# Side-chain swaps in a nanobody against a DUF2004 protein

The target is a DUF2004 domain-containing protein from Alphaproteobacteria.

Target sequence: MSIDERERDAREKIKALYGTPEGEFGPTLFVSHHKEELETDYWTDTYSTDAPTAEQILDSLVLVDTWSSEDDDNVDTYDFSLPNEATNYLLSARFEDGEVVEVSMES

Starting nanobody, numbered sequentially: QVQLQESGGGLVQPGGSLRLSCAASGFPISSYDFRWYRQAPGEEREFVAFILGPDDLTNYADSVKGRFTISRDNGKNTLYLQMNSLKPEDTAVYFCVADRRGQPASWGQGTQVTVSS

Co-folded model of the target and the binder:
Amino acid sequence: MSIDERERDAREKIKALYGTPEGEFGPTLFVSHHKEELETDYWTDTYSTDAPTAEQILDSLVLVDTWSSEDDDNVDTYDFSLPNEATNYLLSARFEDGEVVEVSMES
Amino acid sequence: QVQLQESGGGLVQPGGSLRLSCAASGFPISSYDFRWYRQAPGEEREFVAFILGPDDLTNYADSVKGRFTISRDNGKNTLYLQMNSLKPEDTAVYFCVADRRGQPASWGQGTQVTVSS
Repeated sequence: MSIDERERDAREKIKALYGTPEGEFGPTLFVSHHKEELETDYWTDTYSTDAPTAEQILDSLVLVDTWSSEDDDNVDTYDFSLPNEATNYLLSARFEDGEVVEVSMES
Repeated sequence: QVQLQESGGGLVQPGGSLRLSCAASGFPISSYDFRWYRQAPGEEREFVAFILGPDDLTNYADSVKGRFTISRDNGKNTLYLQMNSLKPEDTAVYFCVADRRGQPASWGQGTQVTVSS
């Protein structure tokens, strides 16, 4: 199924970018920002720990929207966020020619 | 549709300062995320800075951190990039970009910054 396959590829790319220069303003910032800003109760309620790893956080991302970056019928952008509507920020993965070419932090 | 117009570029000596403006029309800037990018001849566009959401979450590329400041004035519907301690490697065309979730990005036309003695 193409949407399930693209969702999987986007999740893998997001995790692969964490901690790299290319991911500095996407997955890396998304994790560090929310670790600083969200209350300890969110982490214990959602992850059963007050200090989840980056991998735990990124594995838990929820697909919240899909849309076209070119305002056409080609759905190429997949928006992820934290469980339980914890934040207005997103990680947005954009595809070109079947591959993720950009992951950005959006609001 | 958002329309963006950059201004404030020019020629400046190393160590100098410039403030770029990005005037927005057709919408209040408080509803959008904004980024500055720059592009030198023969190079790919490079991220410079962003300001996200109504909380004004800002971040900067390492190459400009501590020297550049992104800000916005909602009353003037204008985004700014204050550039201090300019270096020759800052020479580029600077673009402001407006983003809103679920919609294509809108780009300005660019303004040239040249840092040379």

All structures and binding effects described here are computed, not measured.

## Round 1: Asp33 to Leu, Leu57 to Trp

The binder's Asp33, in CDR1, hydrogen-bonds to the target's Ser107, while Leu57, in CDR2, rests against the target's His33 and Tyr89. With both swapped, the modelled interface deteriorates sharply, and the starting sequence remains the working design. No reliable complex emerges. Leucine cannot make aspartate's side-chain hydrogen bonds, and tryptophan may be too bulky, so either could be responsible.

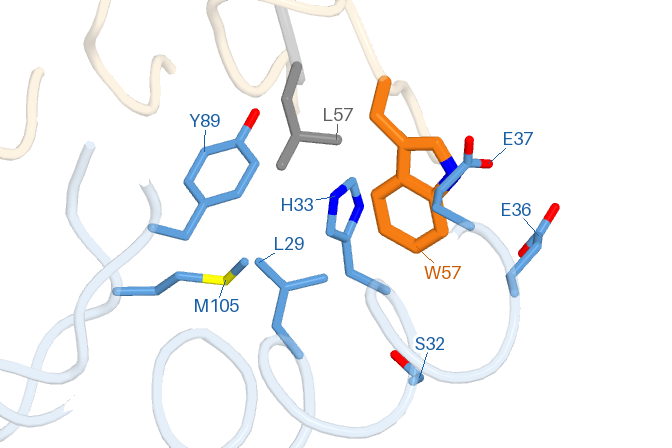
Leu57 to Trp near the target's His33, Tyr89 and Met105, with the old side chain gray, the new one orange and target residues blue. In every panel, a dashed line is a polar contact in that particular model; the discussion ignores those that don't recur across predictions.

## Round 2: Leu52 to Phe, Gly102 to Lys

Leu52, in CDR2, lies against the target's Tyr89 and Met105; Gly102, in CDR3, only grazes the target's Trp67. The variant is predicted to bind worse and is dropped. Phe52 keeps leucine's partners, and Lys102 lies along Trp67 and forms a salt bridge with the target's Asp65. However, the binder's Arg35 loses its salt bridge to the target's Glu106, which may outweigh that gain.

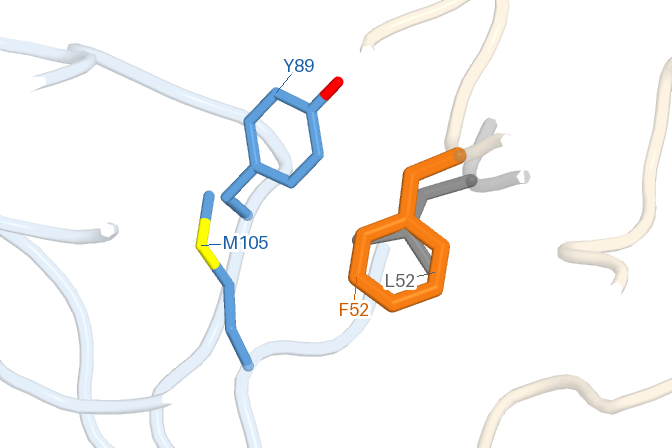
Leu52 to Phe beside the target's Tyr89 and Met105.

## Round 3: Leu52 to Tyr, Asp99 to Glu

Leu52, which meets the target's Tyr89 and Met105, changes along with CDR3's Asp99, which sits near the like-charged Glu106 of the target. The pair is expected to reduce affinity greatly and is discarded. The binder finds no dependable position. Glutamate retains the negative charge, and a second poor result with a ring at 52 hints at limited room there.

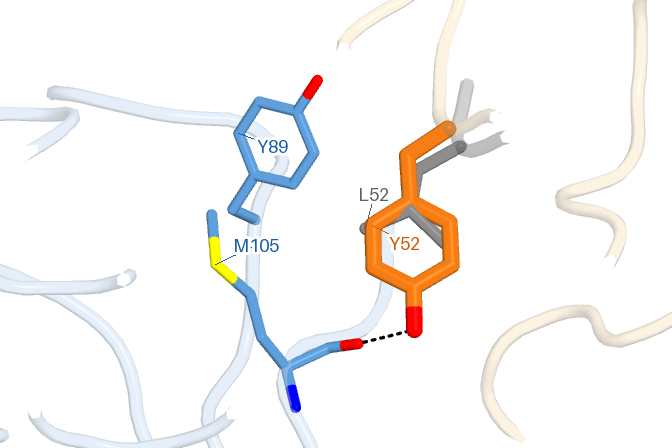
Leu52 to Tyr beside the target's Tyr89 and Met105.

## Round 4: Gly53 to Ile, Leu57 to Phe

Gly53, in CDR2, hydrogen-bonds through its backbone to the target's Ser107, and Leu57 touches the target's His33 and Tyr89. The modelled interface deteriorates, so neither swap stays. Ile53 preserves the backbone bond and Phe57 additionally reaches the target's Met105. Yet the binder's Arg35 loses its salt bridge and its Phe50 leaves the target's Phe25, suggesting that the added bulk disturbs the fit.

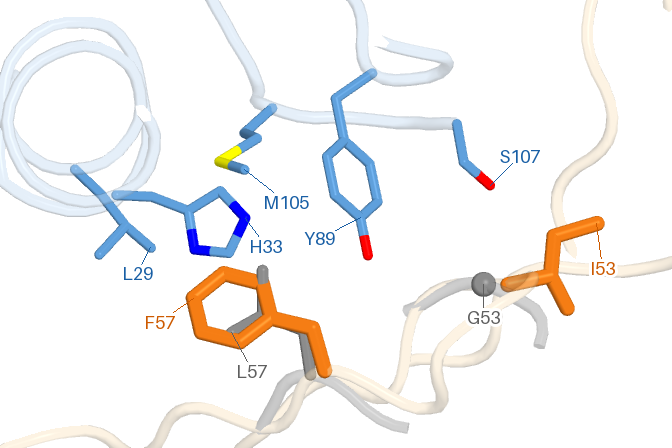
Gly53 to Ile and Leu57 to Phe, with the target's His33, Tyr89, Met105 and Ser107.

## Round 5: Asn59 to Leu, Arg101 to Tyr

Asn59, in CDR2, sits against the target's Phe25 and Leu29. Arg101, in CDR3, touches the target's Leu90 and hydrogen-bonds to the backbone of its Asn88 and Ser107. This variant is predicted to bind far worse and is set aside. Its placement is too uncertain to read contacts, though removing a positive charge beside an acidic target is one plausible cost.

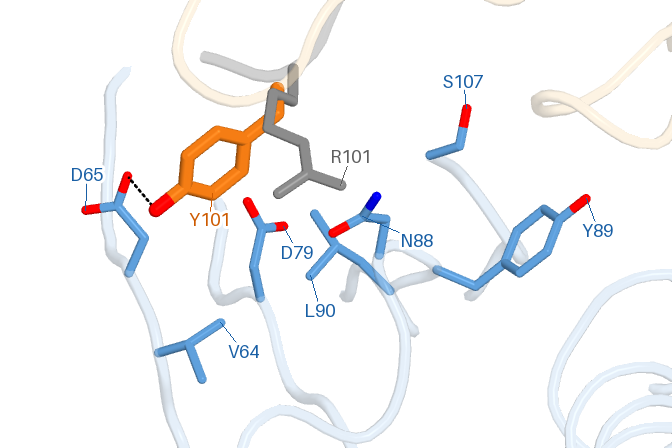
Arg101 to Tyr among the target's Asp65, Asp79, Asn88, Leu90 and Ser107.

## Round 6: Leu57 to Phe, Arg101 to Gln

Leu57, on the target's His33 and Tyr89, is now swapped together with Arg101, the partner of the target's Asn88, Leu90 and Ser107. The combination is expected to reduce affinity, leaving the working design unchanged. Gln101 maintains the hydrogen bonds, and Phe57 adds the target's Leu29 and Met105, while the binder's Phe50 again leaves Phe25. These contacts offer no clear explanation, but the lost charge may matter.

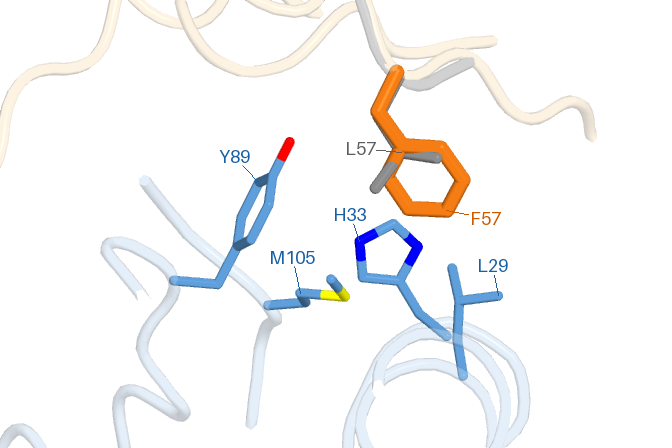
Leu57 to Phe with the target's Leu29, His33, Tyr89 and Met105.

## Round 7: Arg35 to Leu, Pro104 to Leu

Arg35, in CDR1, pairs with the target's Glu106 and hydrogen-bonds to the backbone of its Met105. Pro104, in CDR3, meets the target's loop at Ser69 and Asp71. The modelled interface deteriorates, and both swaps are dropped. Neither leucine holds a steady contact. The binder shifts, gaining hydrogen bonds from its CDR2 backbone to the target's Tyr89 while Arg101 leaves the target's Leu90. One or both original residues probably help set its orientation.

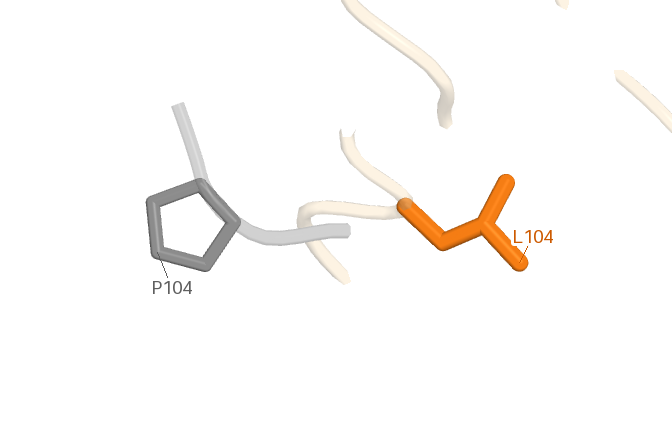
Pro104 to Leu, with the earlier binder superimposed and no target residues drawn.

## Round 8: Leu57 to Thr, Asn59 to Thr

Together, the binder's Leu57 and Asn59 cover the target's Phe25, Leu29, His33 and Tyr89. A large drop in affinity is expected with threonine at both, so neither is kept. No convincing arrangement of the two proteins appears. Threonine is short and branches next to the backbone, and may cover this largely nonpolar surface poorly.

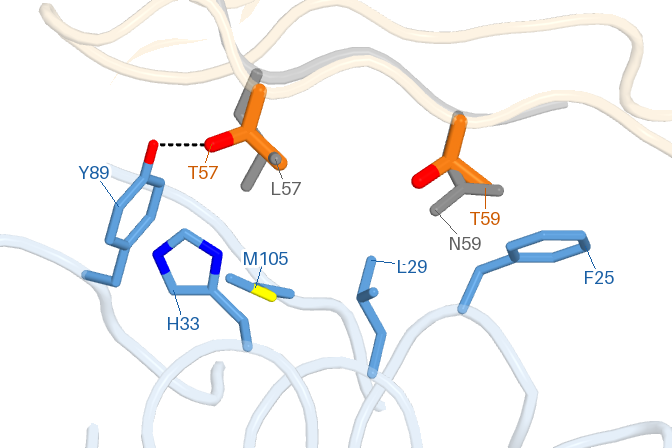
Leu57 to Thr and Asn59 to Thr, with the target's Phe25, Leu29, His33 and Tyr89.

## Round 9: Asp33 to Gln, Gly53 to Gln

The binder's Asp33 and Gly53 both hydrogen-bond to Ser107, the target's terminal residue. Their replacement is predicted to make binding much worse, and the working design stands. The complex cannot be modelled reliably. Glutamine can form hydrogen bonds, but longer side chains may crowd the end of the target chain.

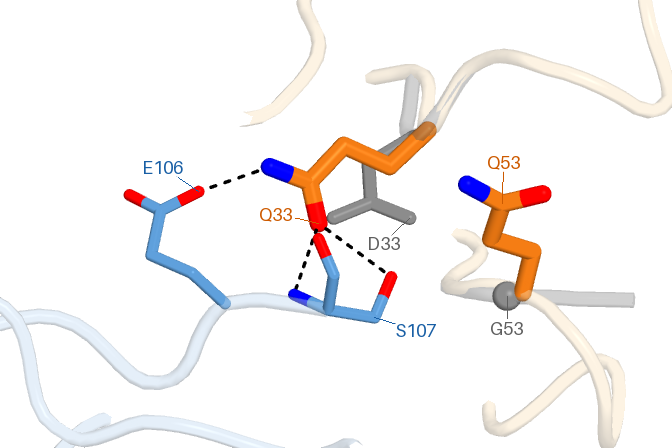
Asp33 to Gln and Gly53 to Gln near the target's Glu106 and Ser107.

## Round 10: Ser31 to Asp, Asp99 to Arg

Ser31, in CDR1, has no lasting contact with the target, while Asp99 faces the negative charge of the target's Glu106. The modelled interface improves greatly, and both swaps enter the working design. Arg99 forms salt bridges with the target's Glu102 and Glu106; Asp31 remains out of contact. Turning repulsion into attraction is the likely reason, although neither swap is tested alone.

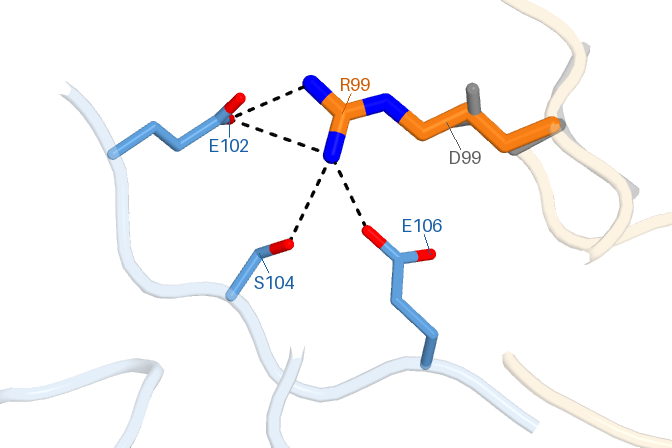
Asp99 to Arg beside the target's Glu102, Ser104 and Glu106.

## Round 11: Asn59 to Ile, Pro104 to Phe

In the updated working design, Asn59 touches the target's Phe25 and Leu29, and Pro104 touches the target's Ser69 and Glu70. The variant is predicted to bind far worse and is not retained. Both new residues keep these partners, and Phe104 adds the target's Asp71, so the contacts do not explain the decline. Losing proline's backbone rigidity or asparagine's polarity might contribute.

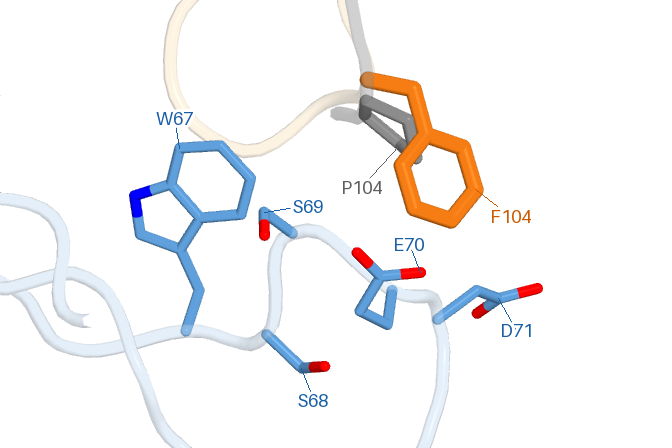
Pro104 to Phe beside the target's Ser69, Glu70 and Asp71.

## Round 12: Arg99 to Phe, Arg101 to Lys

Arg99 bridges the target's Glu102 and Glu106, while Arg101 engages the target's Asn88, Leu90 and Ser107. The modelled interface deteriorates severely, and both arginines stay. Phe99 makes no stable contact, and Lys101 merely brushes the target's Trp67, Asp79 and Leu90. Phenylalanine cannot form salt bridges, and lysine, although positive, may be a poor substitute for arginine's broad hydrogen-bonding tip.

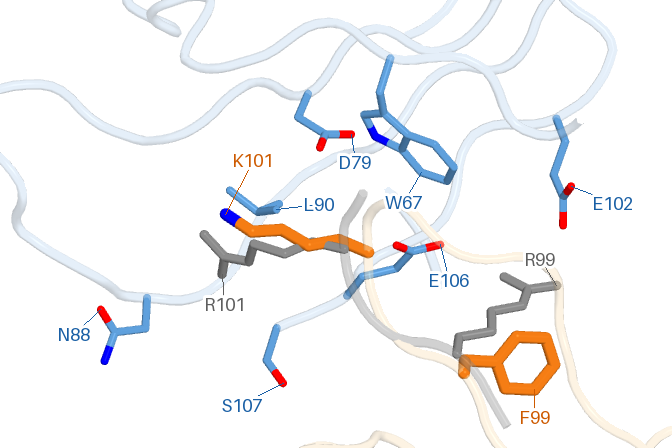
Arg99 to Phe and Arg101 to Lys, with the target's Asp79, Leu90, Glu102 and Glu106.

## Round 13: Leu52 to Asn, Leu57 to Asn

These binder leucines share the target's Tyr89, with Leu52 also on its Met105 and Leu57 on its His33. The double swap is expected to reduce affinity substantially and is discarded. No trustworthy binding mode results. Asparagine resembles leucine in shape but is polar, suggesting that this patch needs hydrophobic cover.

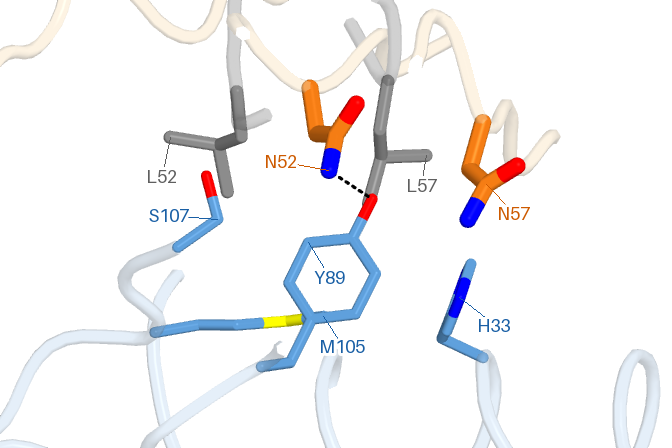
Leu52 to Asn and Leu57 to Asn, with the target's His33, Tyr89 and Met105.

## Round 14: Asp33 to Asn, Gly102 to Leu

Asp33 hydrogen-bonds to the target's Ser107 despite the like-charged Glu106 next door, and Gly102 skims the target's Trp67. Predicted binding is worse, so the working design is unchanged. Asn33 bonds to both Glu106 and Ser107, and Leu102 lies against the target's Asp65 and Trp67. Elsewhere, the binder's Asn59 leaves the target's Leu29, and Arg101 loses its bond to Ser107. The local changes look favorable, and the cause remains unclear.

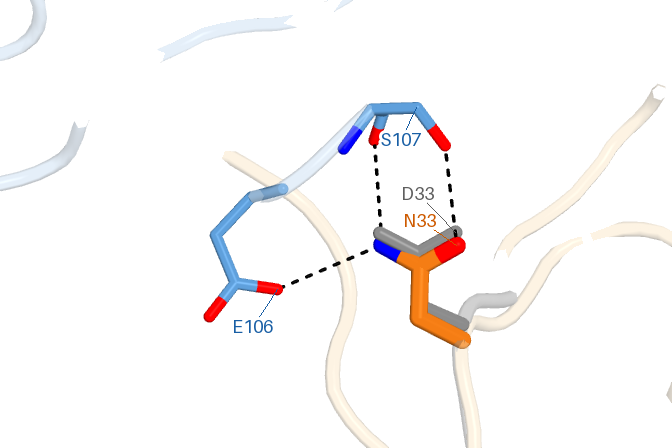
Asp33 to Asn beside the target's Glu106 and Ser107.

## Round 15: Leu57 to His, Asn59 to Trp

Leu57 rests on the target's His33 and Tyr89, and Asn59 on its Phe25 and Leu29. With these swaps the modelled interface deteriorates, and neither is adopted. His57 makes only glancing contacts, while Trp59 trades Phe25 for His33. The binder's Leu52 also loses the target's Met105, and Arg101 its bond to Ser107. Looser hydrophobic packing probably contributes.

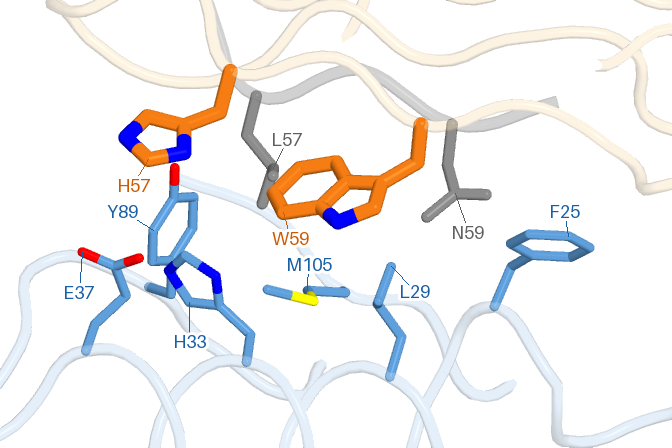
Leu57 to His and Asn59 to Trp, with the target's Phe25, Leu29, His33 and Tyr89.

## Round 16: Leu57 to Met, Gly102 to Tyr

Leu57 contacts the target's His33 and Tyr89, while Gly102 has only a faint contact with the target's Trp67. The pair is expected to enhance affinity, and both swaps join the working design. Met57 keeps leucine's partners and adds the target's Met105. Tyr102 lies against the target's Trp67 and Asp65, hydrogen-bonding to the latter. Arg101 gives up its bonds to the target's backbone and now forms salt bridges with its Asp65 and Asp79.

Phe57 also reached Met105, and Lys102 and Leu102 also covered Trp67, so those contacts alone are not sufficient. Methionine's flexibility, tyrosine's hydroxyl-bearing ring, or both may give the better fit.

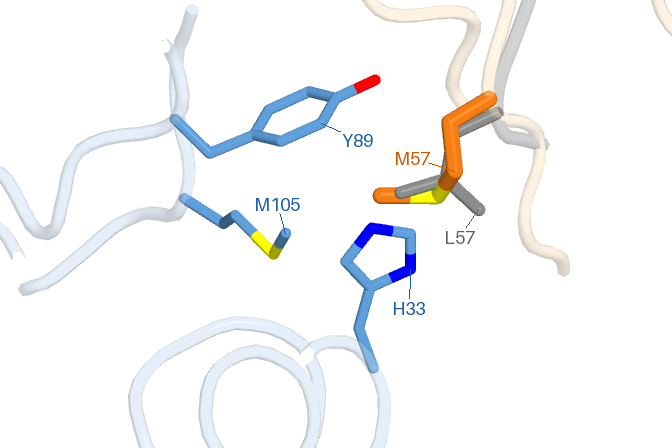
Leu57 to Met beside the target's His33, Tyr89 and Met105.

## The resulting design

The best design combines Ser31 to Asp, Leu57 to Met, Asp99 to Arg and Gly102 to Tyr. It is predicted to bind far better than the start, with a confidently modelled interface.

Final sequence: QVQLQESGGGLVQPGGSLRLSCAASGFPISDYDFRWYRQAPGEEREFVAFILGPDDMTNYADSVKGRFTISRDNGKNTLYLQMNSLKPEDTAVYFCVARRRYQPASWGQGTQVTVSS

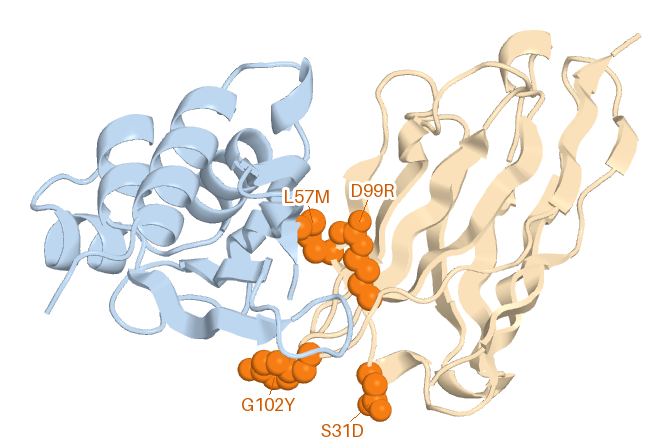
The whole final complex, with the target pale blue, the binder pale orange and the changed side chains as orange spheres.

## What this target wants from a binder

The predictions favor arginines facing the target's acidic strands: binder position 99 against Glu102 and Glu106, position 35 against Glu106, and position 101 against Asp65 and Asp79. Tyrosine at 102 suits the neighboring Asp65 and Trp67 of the target.

They also favor nonpolar, nonaromatic side chains at 52 and 57, here leucine and methionine, over the target's His33, Tyr89 and Met105. The binder's Phe47, Phe50 and Asn59 cover the target's Phe25 and Leu29. Compact Asp33 and Gly53 hold the target's Ser107, and Pro104 meets its acidic loop.

The predictions disfavor negative charge at 99, rings or polar residues at 52 and 57, and replacing the interface arginines, Asp33, Gly53, Asn59 or Pro104. Because every swap comes paired with another, these preferences remain inferences, and extra contacts alone do not ensure better predicted binding.